The target is an alkyl hydroperoxide reductase subunit C/thiol-specific antioxidant domain protein from Sulfodiicoccus acidiphilus. The site spans two helical stretches, a strand and adjoining loops, mixing hydrophobic side chains with many charged ones.

Target sequence: MAQPMKVKEVCDFDLNSYRGRNLVLFFYIKDFAKLCTVEAIAFRDKIEYFHSFETEVIGVSKDPVDTHVKFSEEFSLPFTLVSDPKDALRQRFGLKDFMKCRATVLVDSVGKERFRYCSLFDPVSHVRETLRVLSEL

Starting antibody Fv: VH: EVKLEESGGGLVQPGGSMKLSCVASGFTSLITLMNWVRQSPEKGLEWVAEILIFIDEAVTYYAESVKGRFTISSDKSKRSVYLQMNNLRAEDTGIYFCSLLRRGSSYWGQGTLVTVSS VL: QAVVTQESALTTSPGETVTLTCRSSTGIVDSGNIVNWVQEKPDHLFTGLIGGFGKREPGVPARFSGSLIGDKAALTITGAQTDDEAIYFCALRIGDDRVFGGGTKLTVL

Backbone model:
């Protein structure tokens, strides 16, 4: 049974609550932007594949919670969106050095980062390459 | 029990074409990651191509040495993966294996020999 | 143009611990390389040993383990047996490619 979709502020987001499952965090620039929307839809359309690997998907951007709610509802996004206006979560994963990079990070069930991917201009590749890695695990 | 069986190898002249097949069984998955790998005395093991198979599409990857000449494809109804090899060269000679990567394991077939010689 | 380098041959004795290594020309081998280890026995019989993130494949004896040591990937056989005599390959993901090492012939005398 899938958990209800939630939009969270970063201060209410707890990575430890995902212990026992893999976690895919995709860091995008802005709700409703063209390539960011393509990326979110690509994750949505493949969500069953991620679930088959006992993996949850989380979207992270600077947008405020109320914008995330509209984005999630408009595109029926089946995963959590996190509002991170000061890039705290992005910094925790050491991603600030990839200035304005669209990035995806795979964290395994014990909280260890196993894979990261950066592509600014090919948003669908984030989903494809993350699933390619998960298929090997 | 996962089982992979390659076929289609043989003798071919340089510039010729050949199609290899790999029949895969003994597992079910929403996504399948299959590879062709070849072995020769000169180069050892060499990755050739990969296919990542979803329910309704597939994505392919190729080693630089075979791009434009080889095409990997699949037919889900036959549980098969194929390698179409065109414009074959002597350096393509080797034993070709299909390999499945699944849940932290690699499964290998018995191989099929391709000889490119005049 | 990545090259993956392994020892060409190693000799050990039954009961000994032996470590095979796998180095990349592109830099430090880390978890992003998704290292796999495969055993080849006659005639061209390939068996997966260690999968991504160092997991031992089902049915592989516990004496086989994979790890990252320094800049390299390592396959350790703790208490080698005579039937461990084989050729061992590592494979790394580098970019979109998979790159195999040249293989290590392990002799158990």
């Amino acid at each position: 049974m899938a958990q209800p979709m939630k939009v969270k502020e970063v201060c209410d987001f707890d990575l430890n609550s995902y212990r026992g499952r893999n976690l895919v965090l995709f860091f995008y620039i802005k709700d409703f932007a063209k390539l960011c929307t393509v990326e979110a839809i690509a994750f949505r359309d493949k969500i069953e594949y991620f679930h088959s690997f006992e993996t949850e998907v989380i979207g992270v951007s600077k947008d405020p919670v109320d914008t995330h709610v509209k984005f999630s509802e408009e595109f029926s996004l089946p995963f959590t969106l996190v509002s991170d206006p000061k890039d705290a979560l992005r910094q925790r994963f050491g991603l600030k050095d990839f200035m304005k990079c669209r990035a995806t990070v795979l964290v395994d069930s014990v909280g260890k980062e196993r894979f990261r991917y950066c592509s600014l201009f090919d948003p669908v590749s984030h989903v494809r390459e993350t699933l390619r890695v998960l298929s090997e695990l | 029990e996962v089982k992979l069986e390659e076929s289609g190898g043989g003798l071919v002249q340089p510039g010729g074409s050949m199609k290899l097949s790999c029949v895969a069984s003994g597992f079910t998955s929403l996504i399948t990651l299959m590879n062709w790998v070849r072995q020769s005395p000169e180069k050892g093991l060499e990755w050739v191509a990969e296919i990542l198979i979803f329910i309704d599409e597939a994505v392919t990857y190729y080693a630089e040495s075979v791009k434009g000449r080889f095409t990997i494809s699949s037919d889900k109804s036959k549980r098969s993966v194929y390698l179409q090899m065109n414009n074959l060269r002597a350096e393509d000679t080797g034993i070709y294996f299909c390999s499945l990567l699944r849940r932290g394991s690699s499964y290998w077939g018995q191989g099929t020999l391709v000889t490119v010689s005049s | 143009q990545a090259v993956v380098t392994q020892e060409s041959a190693l000799t050990t004795s039954p009961g000994e611990t032996v470590t095979l290594t796998c180095r990349s020309s592109t830099g430090i081998v880390d978890s992003g390389n998704i290292v796999n280890w495969v055993q080849e026995k006659p005639d061209h019989l390939f068996t997966g040993l260690i999968g991504g993130f160092g997991k031992r494949e089902p049915g592989v004896p516990a004496r086989f383990s994979g790890s990252l040591i320094g800049d390299k990937a390592a396959l350790t056989i703790t208490g080698a047996q005579t039937d461990d005599e084989a050729i061992y390959f590592c494979a790394l993901r580098i970019g979109d490619d998979r790159v195999f090492g040249g293989g290590t012939k392990l002799t158990v005398l």

Numbering is sequential along each chain. Antibody residues are marked heavy or light, and all others belong to the target. Each mutant is built on the best design so far, the baseline. Every structure and outcome here reflects a model's prediction, not an experiment.

## Mutant 1

Heavy L30M + heavy I55F changes two residues resting against target Y49. The leucine also touches S52, and the isoleucine's backbone hydrogen-bonds to Y49. The predicted interface is likely far worse than the baseline's. No reliable binding pose emerges. This patch may prefer branched aliphatic side chains, but neither change is isolated.

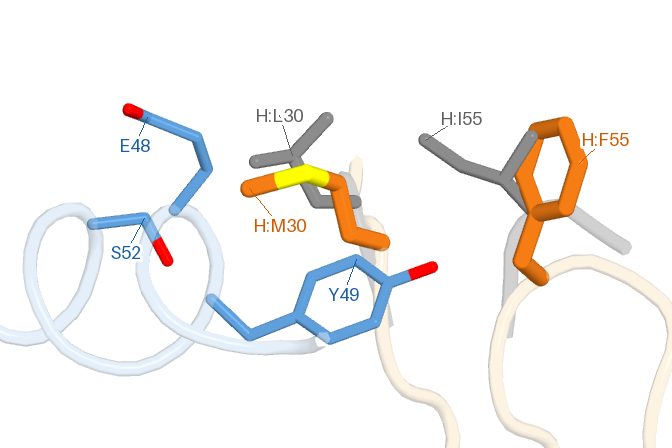
Heavy L30M + heavy I55F, with old side chains gray, new ones orange, and target E48, Y49 and S52 blue. These views use one predicted model apiece and draw its polar contacts as dashes; some don't hold up in repeat predictions, and the text doesn't count them.

## Mutant 2

In light I34L + light D97P, the isoleucine starts against target V133 and E136, while the aspartate has no stable contact. Put simply, the pair is predicted to make the antibody stick less tightly. Leucine keeps V133 but loses E136, and proline only grazes R132. Heavy Y61 and light R93 also stop packing against R132, so the disturbance seems to spread.

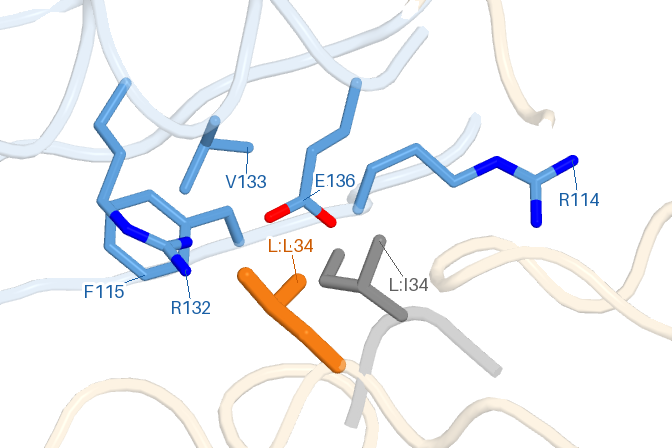
Light I34L near target R132, V133 and E136.

## Mutant 3

Light I34A alone shortens that same CDR-L1 side chain beside V133 and E136. The computed effect on binding is a large reduction. The model cannot place the antibody reliably, probably because alanine is too small to supply isoleucine's packing.

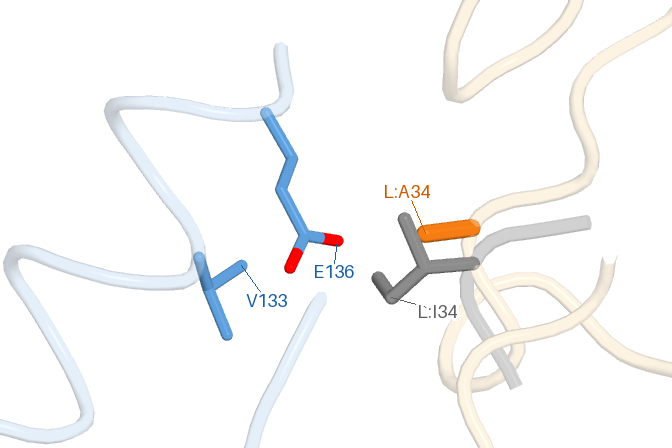
Light I34A beside target V133 and E136.

## Mutant 4

Heavy F54L + heavy R103S replaces a ring lying against target K46, Y49 and L131, and an arginine brushing S135, E136 and L137. The prediction classes this mutant as strongly affinity-reducing. Leucine only skims K46 and Y49 and misses L131, while serine remains marginal. Losing the broad aromatic surface is the likelier cause.

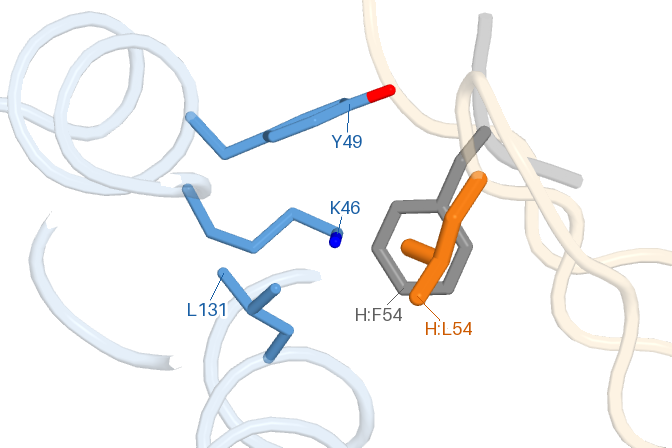
Heavy F54L with target K46, Y49 and L131.

## Mutant 5

Heavy E50F + light I34L changes a glutamate salt-bridged to target R132 and the isoleucine against V133 and E136. Predicted binding goes down sharply. There is no dependable pose to inspect, but phenylalanine cannot balance arginine's charge, and the leucine may add its own cost.

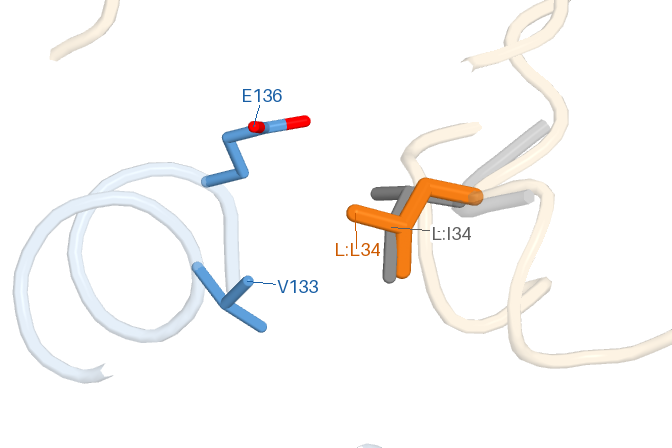
Light I34L laid onto the earlier design's pose, beside target V133 and E136.

## Mutant 6

Light S31N + light R93V alters a serine touching target R114 and a CDR-L3 arginine that salt-bridges E129 and E136 while lying against R132. The modelled interface is likely much poorer than the baseline's. The antibody's placement becomes uncertain. Valine cannot pair with either glutamate, a plausible cause, although the asparagine may contribute.

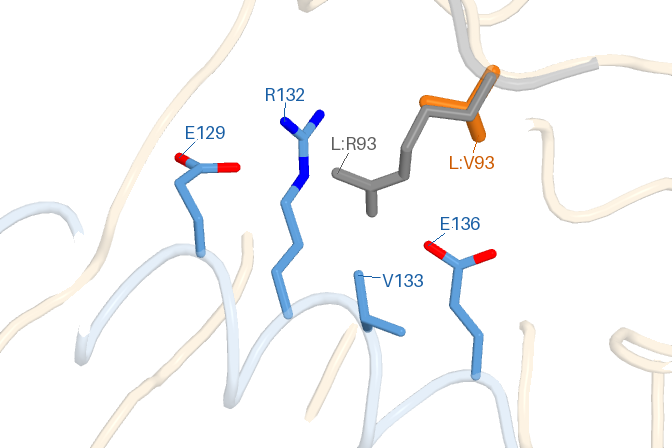
Light R93V laid onto the earlier design's pose, near target E129, R132 and E136.

## Mutant 7

Light G54D puts an aspartate on a CDR-L2 position with no consistent target contact. In short, the antibody is expected to stick more tightly. The new carboxylate salt-bridges target K112 and R114, and the gain probably comes from complementing this positive patch. Nearby, light S31 hydrogen-bonds to the E113 backbone and the light G52 backbone to R114, while light F53 loses L137. This mutant becomes the baseline.

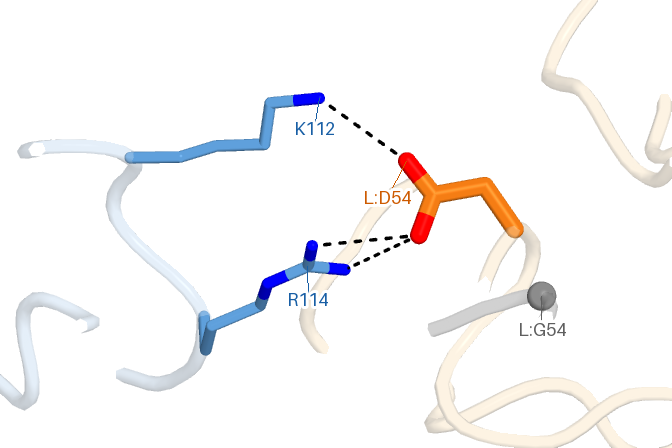
Light G54D with target K112 and R114.

## Mutant 8

Heavy L33H + light S31G changes a leucine against target S135 and E136, and the serine contacting E113 and R114. The predicted effect on binding is a reduction. Histidine packs against R132 and E136 and hydrogen-bonds to S135, but glycine loses the E113 bond and hardly reaches R114. Either that loss or the cost of burying a polar ring could be responsible.

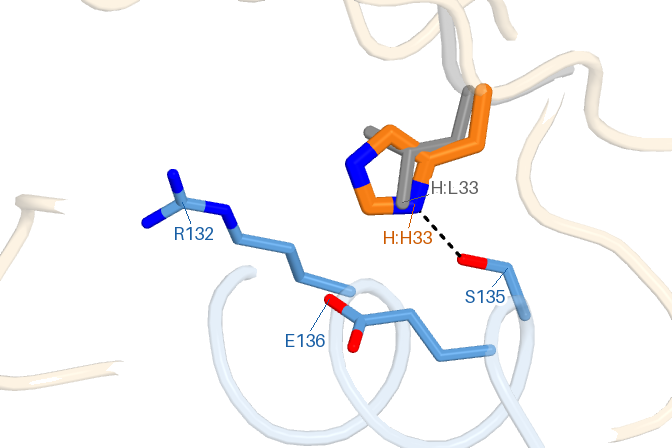
Heavy L33H with target R132, S135 and E136.

## Mutant 9

Heavy R102Y + light F53W swaps an arginine grazing target S135 and a phenylalanine against R114. The pair is classed as roughly neutral for predicted affinity and is not kept. Both new rings keep their predecessors' contacts, suggesting room for substitution, although hydrogen bonds elsewhere to E113 and E136 disappear.

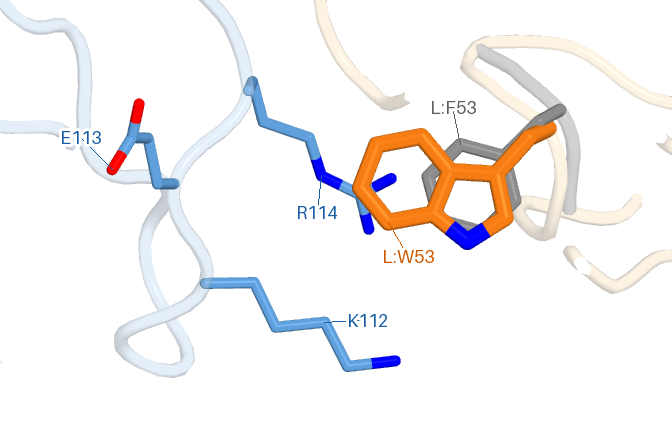
Light F53W near target K112, E113 and R114.

## Mutant 10

Heavy L30Q + heavy L33H replaces two CDR-H1 leucines, the first against target Y49 and S52, the second against S135 and E136. Computed binding falls steeply. No trustworthy pose remains, perhaps because making both positions polar removes too much hydrophobic packing.

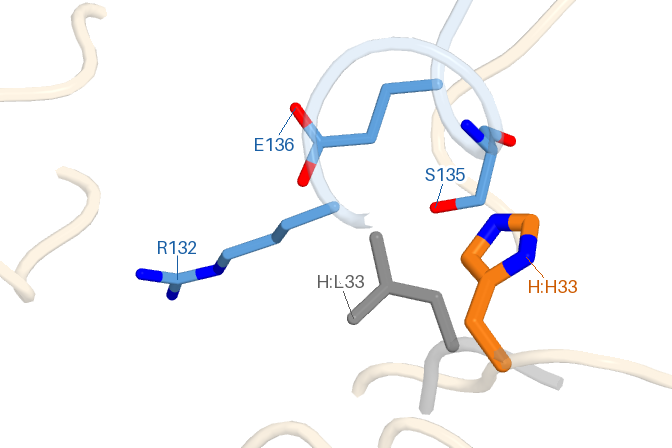
Heavy L33H beside target R132, S135 and E136.

## Mutant 11

Heavy E57P + light D54N changes the acids paired with target K46 and with K112 and R114, respectively. The predicted interface is likely far weaker than the baseline's. The model settles on no convincing arrangement. Both replacements give up a negative charge, and proline may also distort CDR-H2, so the cause cannot be narrowed to one.

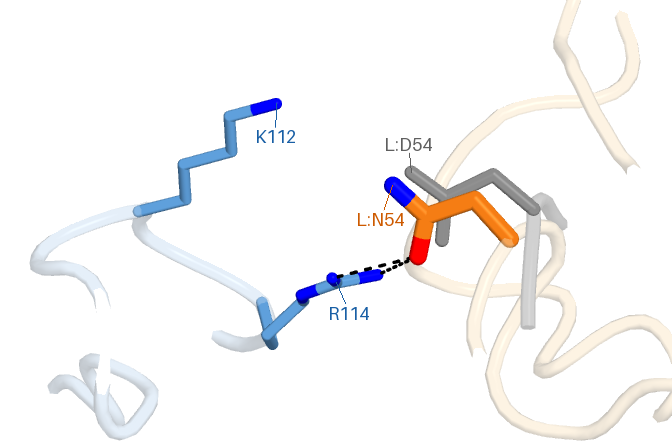
Light D54N with target K112 and R114.

## Mutant 12

Heavy L101F + light G32N changes a leucine against target E136 and a glycine just brushing R114 and F115. Put simply, the model expects tighter binding. Asparagine packs against F115 and R116 and hydrogen-bonds to the R116 backbone, whereas phenylalanine only skims S135 and E136. Light N36 and the heavy R103 backbone gain hydrogen bonds to E136, while bonds to L137 and E113 are lost.

A short amide suits an exposed strand backbone, so asparagine looks the likelier contributor, but neither change is tested alone. Both enter the baseline.

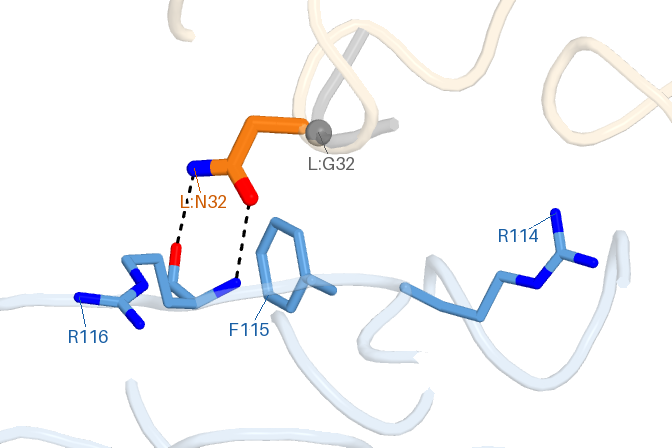
Light G32N alongside target R114, F115 and R116.

## Mutant 13

Light K55N replaces a lysine lying against the similarly charged target R114. The computed effect on binding is about neutral, so lysine stays. Asparagine hydrogen-bonds to R114, and relief from repulsion may simply offset the lost packing.

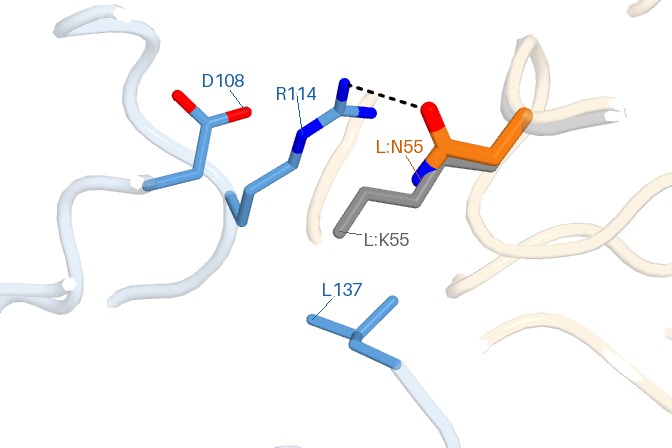
Light K55N near target D108, R114 and L137.

## Mutant 14

Heavy I31L reshapes a side chain nestled against target Y49, F53 and L131. The prediction classes it as essentially affinity-neutral, and it is not kept. Leucine retains those contacts and adds S135, suggesting that either isomer fits this hydrophobic patch. A new salt bridge from heavy R103 to target E54 brings no evident benefit.

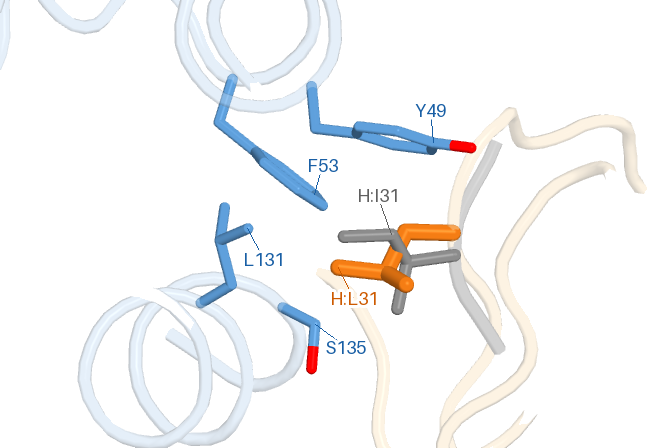
Heavy I31L with target Y49, F53, L131 and S135.

## Mutant 15

Heavy R103K + light S31Q changes an arginine whose backbone bonds to that of target E136, and the serine against R114. Predicted binding stays about level, and the baseline stands. Lysine has no lasting contact, while glutamine keeps R114 and hydrogen-bonds to E113. The loss and gain may cancel, or both may matter little.

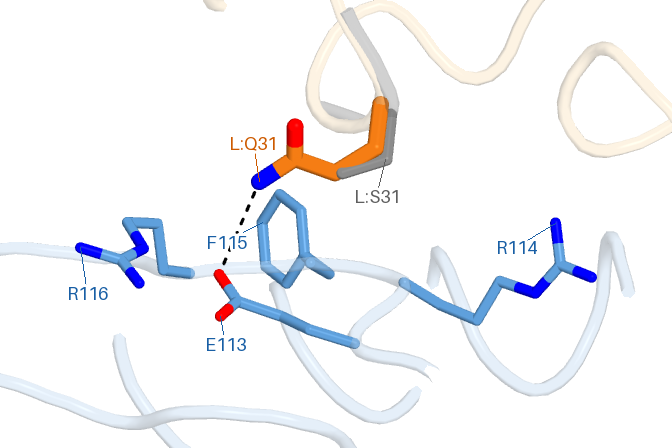
Light S31Q beside target E113, R114, F115 and R116.

## Mutant 16

Heavy R103T alone replaces that arginine bonded to the E136 backbone. The modelled interface is likely on a par with the baseline's, so arginine stays. Threonine merely brushes S135 and L137, suggesting that this side chain is dispensable. That also points to heavy F54L as the main cost in mutant 4.

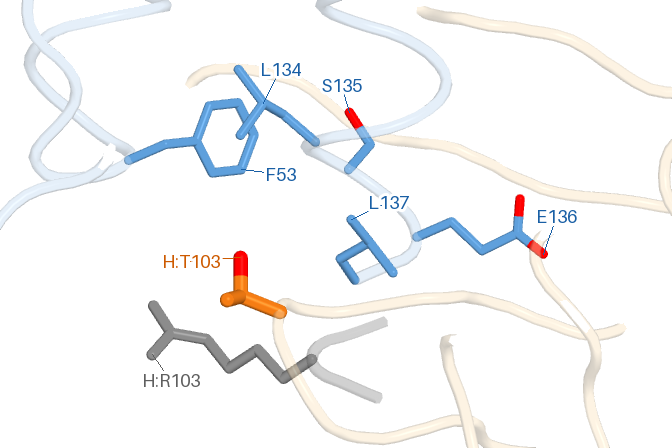
Heavy R103T near target S135, E136 and L137.

## The resulting design

The best design carries light G54D + light G32N + heavy L101F. It is predicted to bind far better than the start, with a confidently modelled interface.

Final sequence: VH: EVKLEESGGGLVQPGGSMKLSCVASGFTSLITLMNWVRQSPEKGLEWVAEILIFIDEAVTYYAESVKGRFTISSDKSKRSVYLQMNNLRAEDTGIYFCSLFRRGSSYWGQGTLVTVSS VL: QAVVTQESALTTSPGETVTLTCRSSTGIVDSNNIVNWVQEKPDHLFTGLIGGFDKREPGVPARFSGSLIGDKAALTITGAQTDDEAIYFCALRIGDDRVFGGGTKLTVL

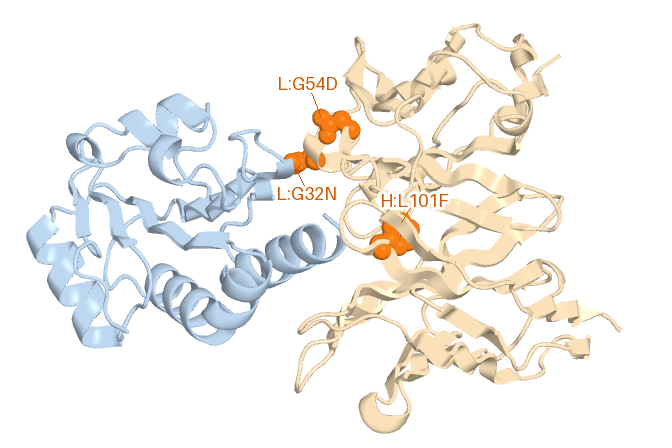
The whole final complex, with the target pale blue, the antibody pale orange and side chains that differ from the start as orange spheres.

The predictions favor hydrophobic packing around target Y49 and L131, with an aromatic ring at heavy 54 and aliphatic side chains at heavy 30, 31 and 55. They also favor isoleucine at light 34, against V133, and leucine at heavy 33, against E136.

Around that packing, the preferred design matches charges: heavy E50 with R132, heavy E57 with K46, light R93 with E129 and E136, and light R98 with E136. The clearest predicted gain is an acid at light 54, facing K112 and R114. Asparagine at light 32, reaching the strand backbone, is favored together with phenylalanine at heavy 101.

Heavy 102 and 103 and light 53 and 55 appear to allow some variation without gain. The predictions argue against shrinking light 34 and, on the less direct evidence of paired changes, against removing the established salt bridges, losing the heavy 54 ring or making the CDR-H1 leucines polar.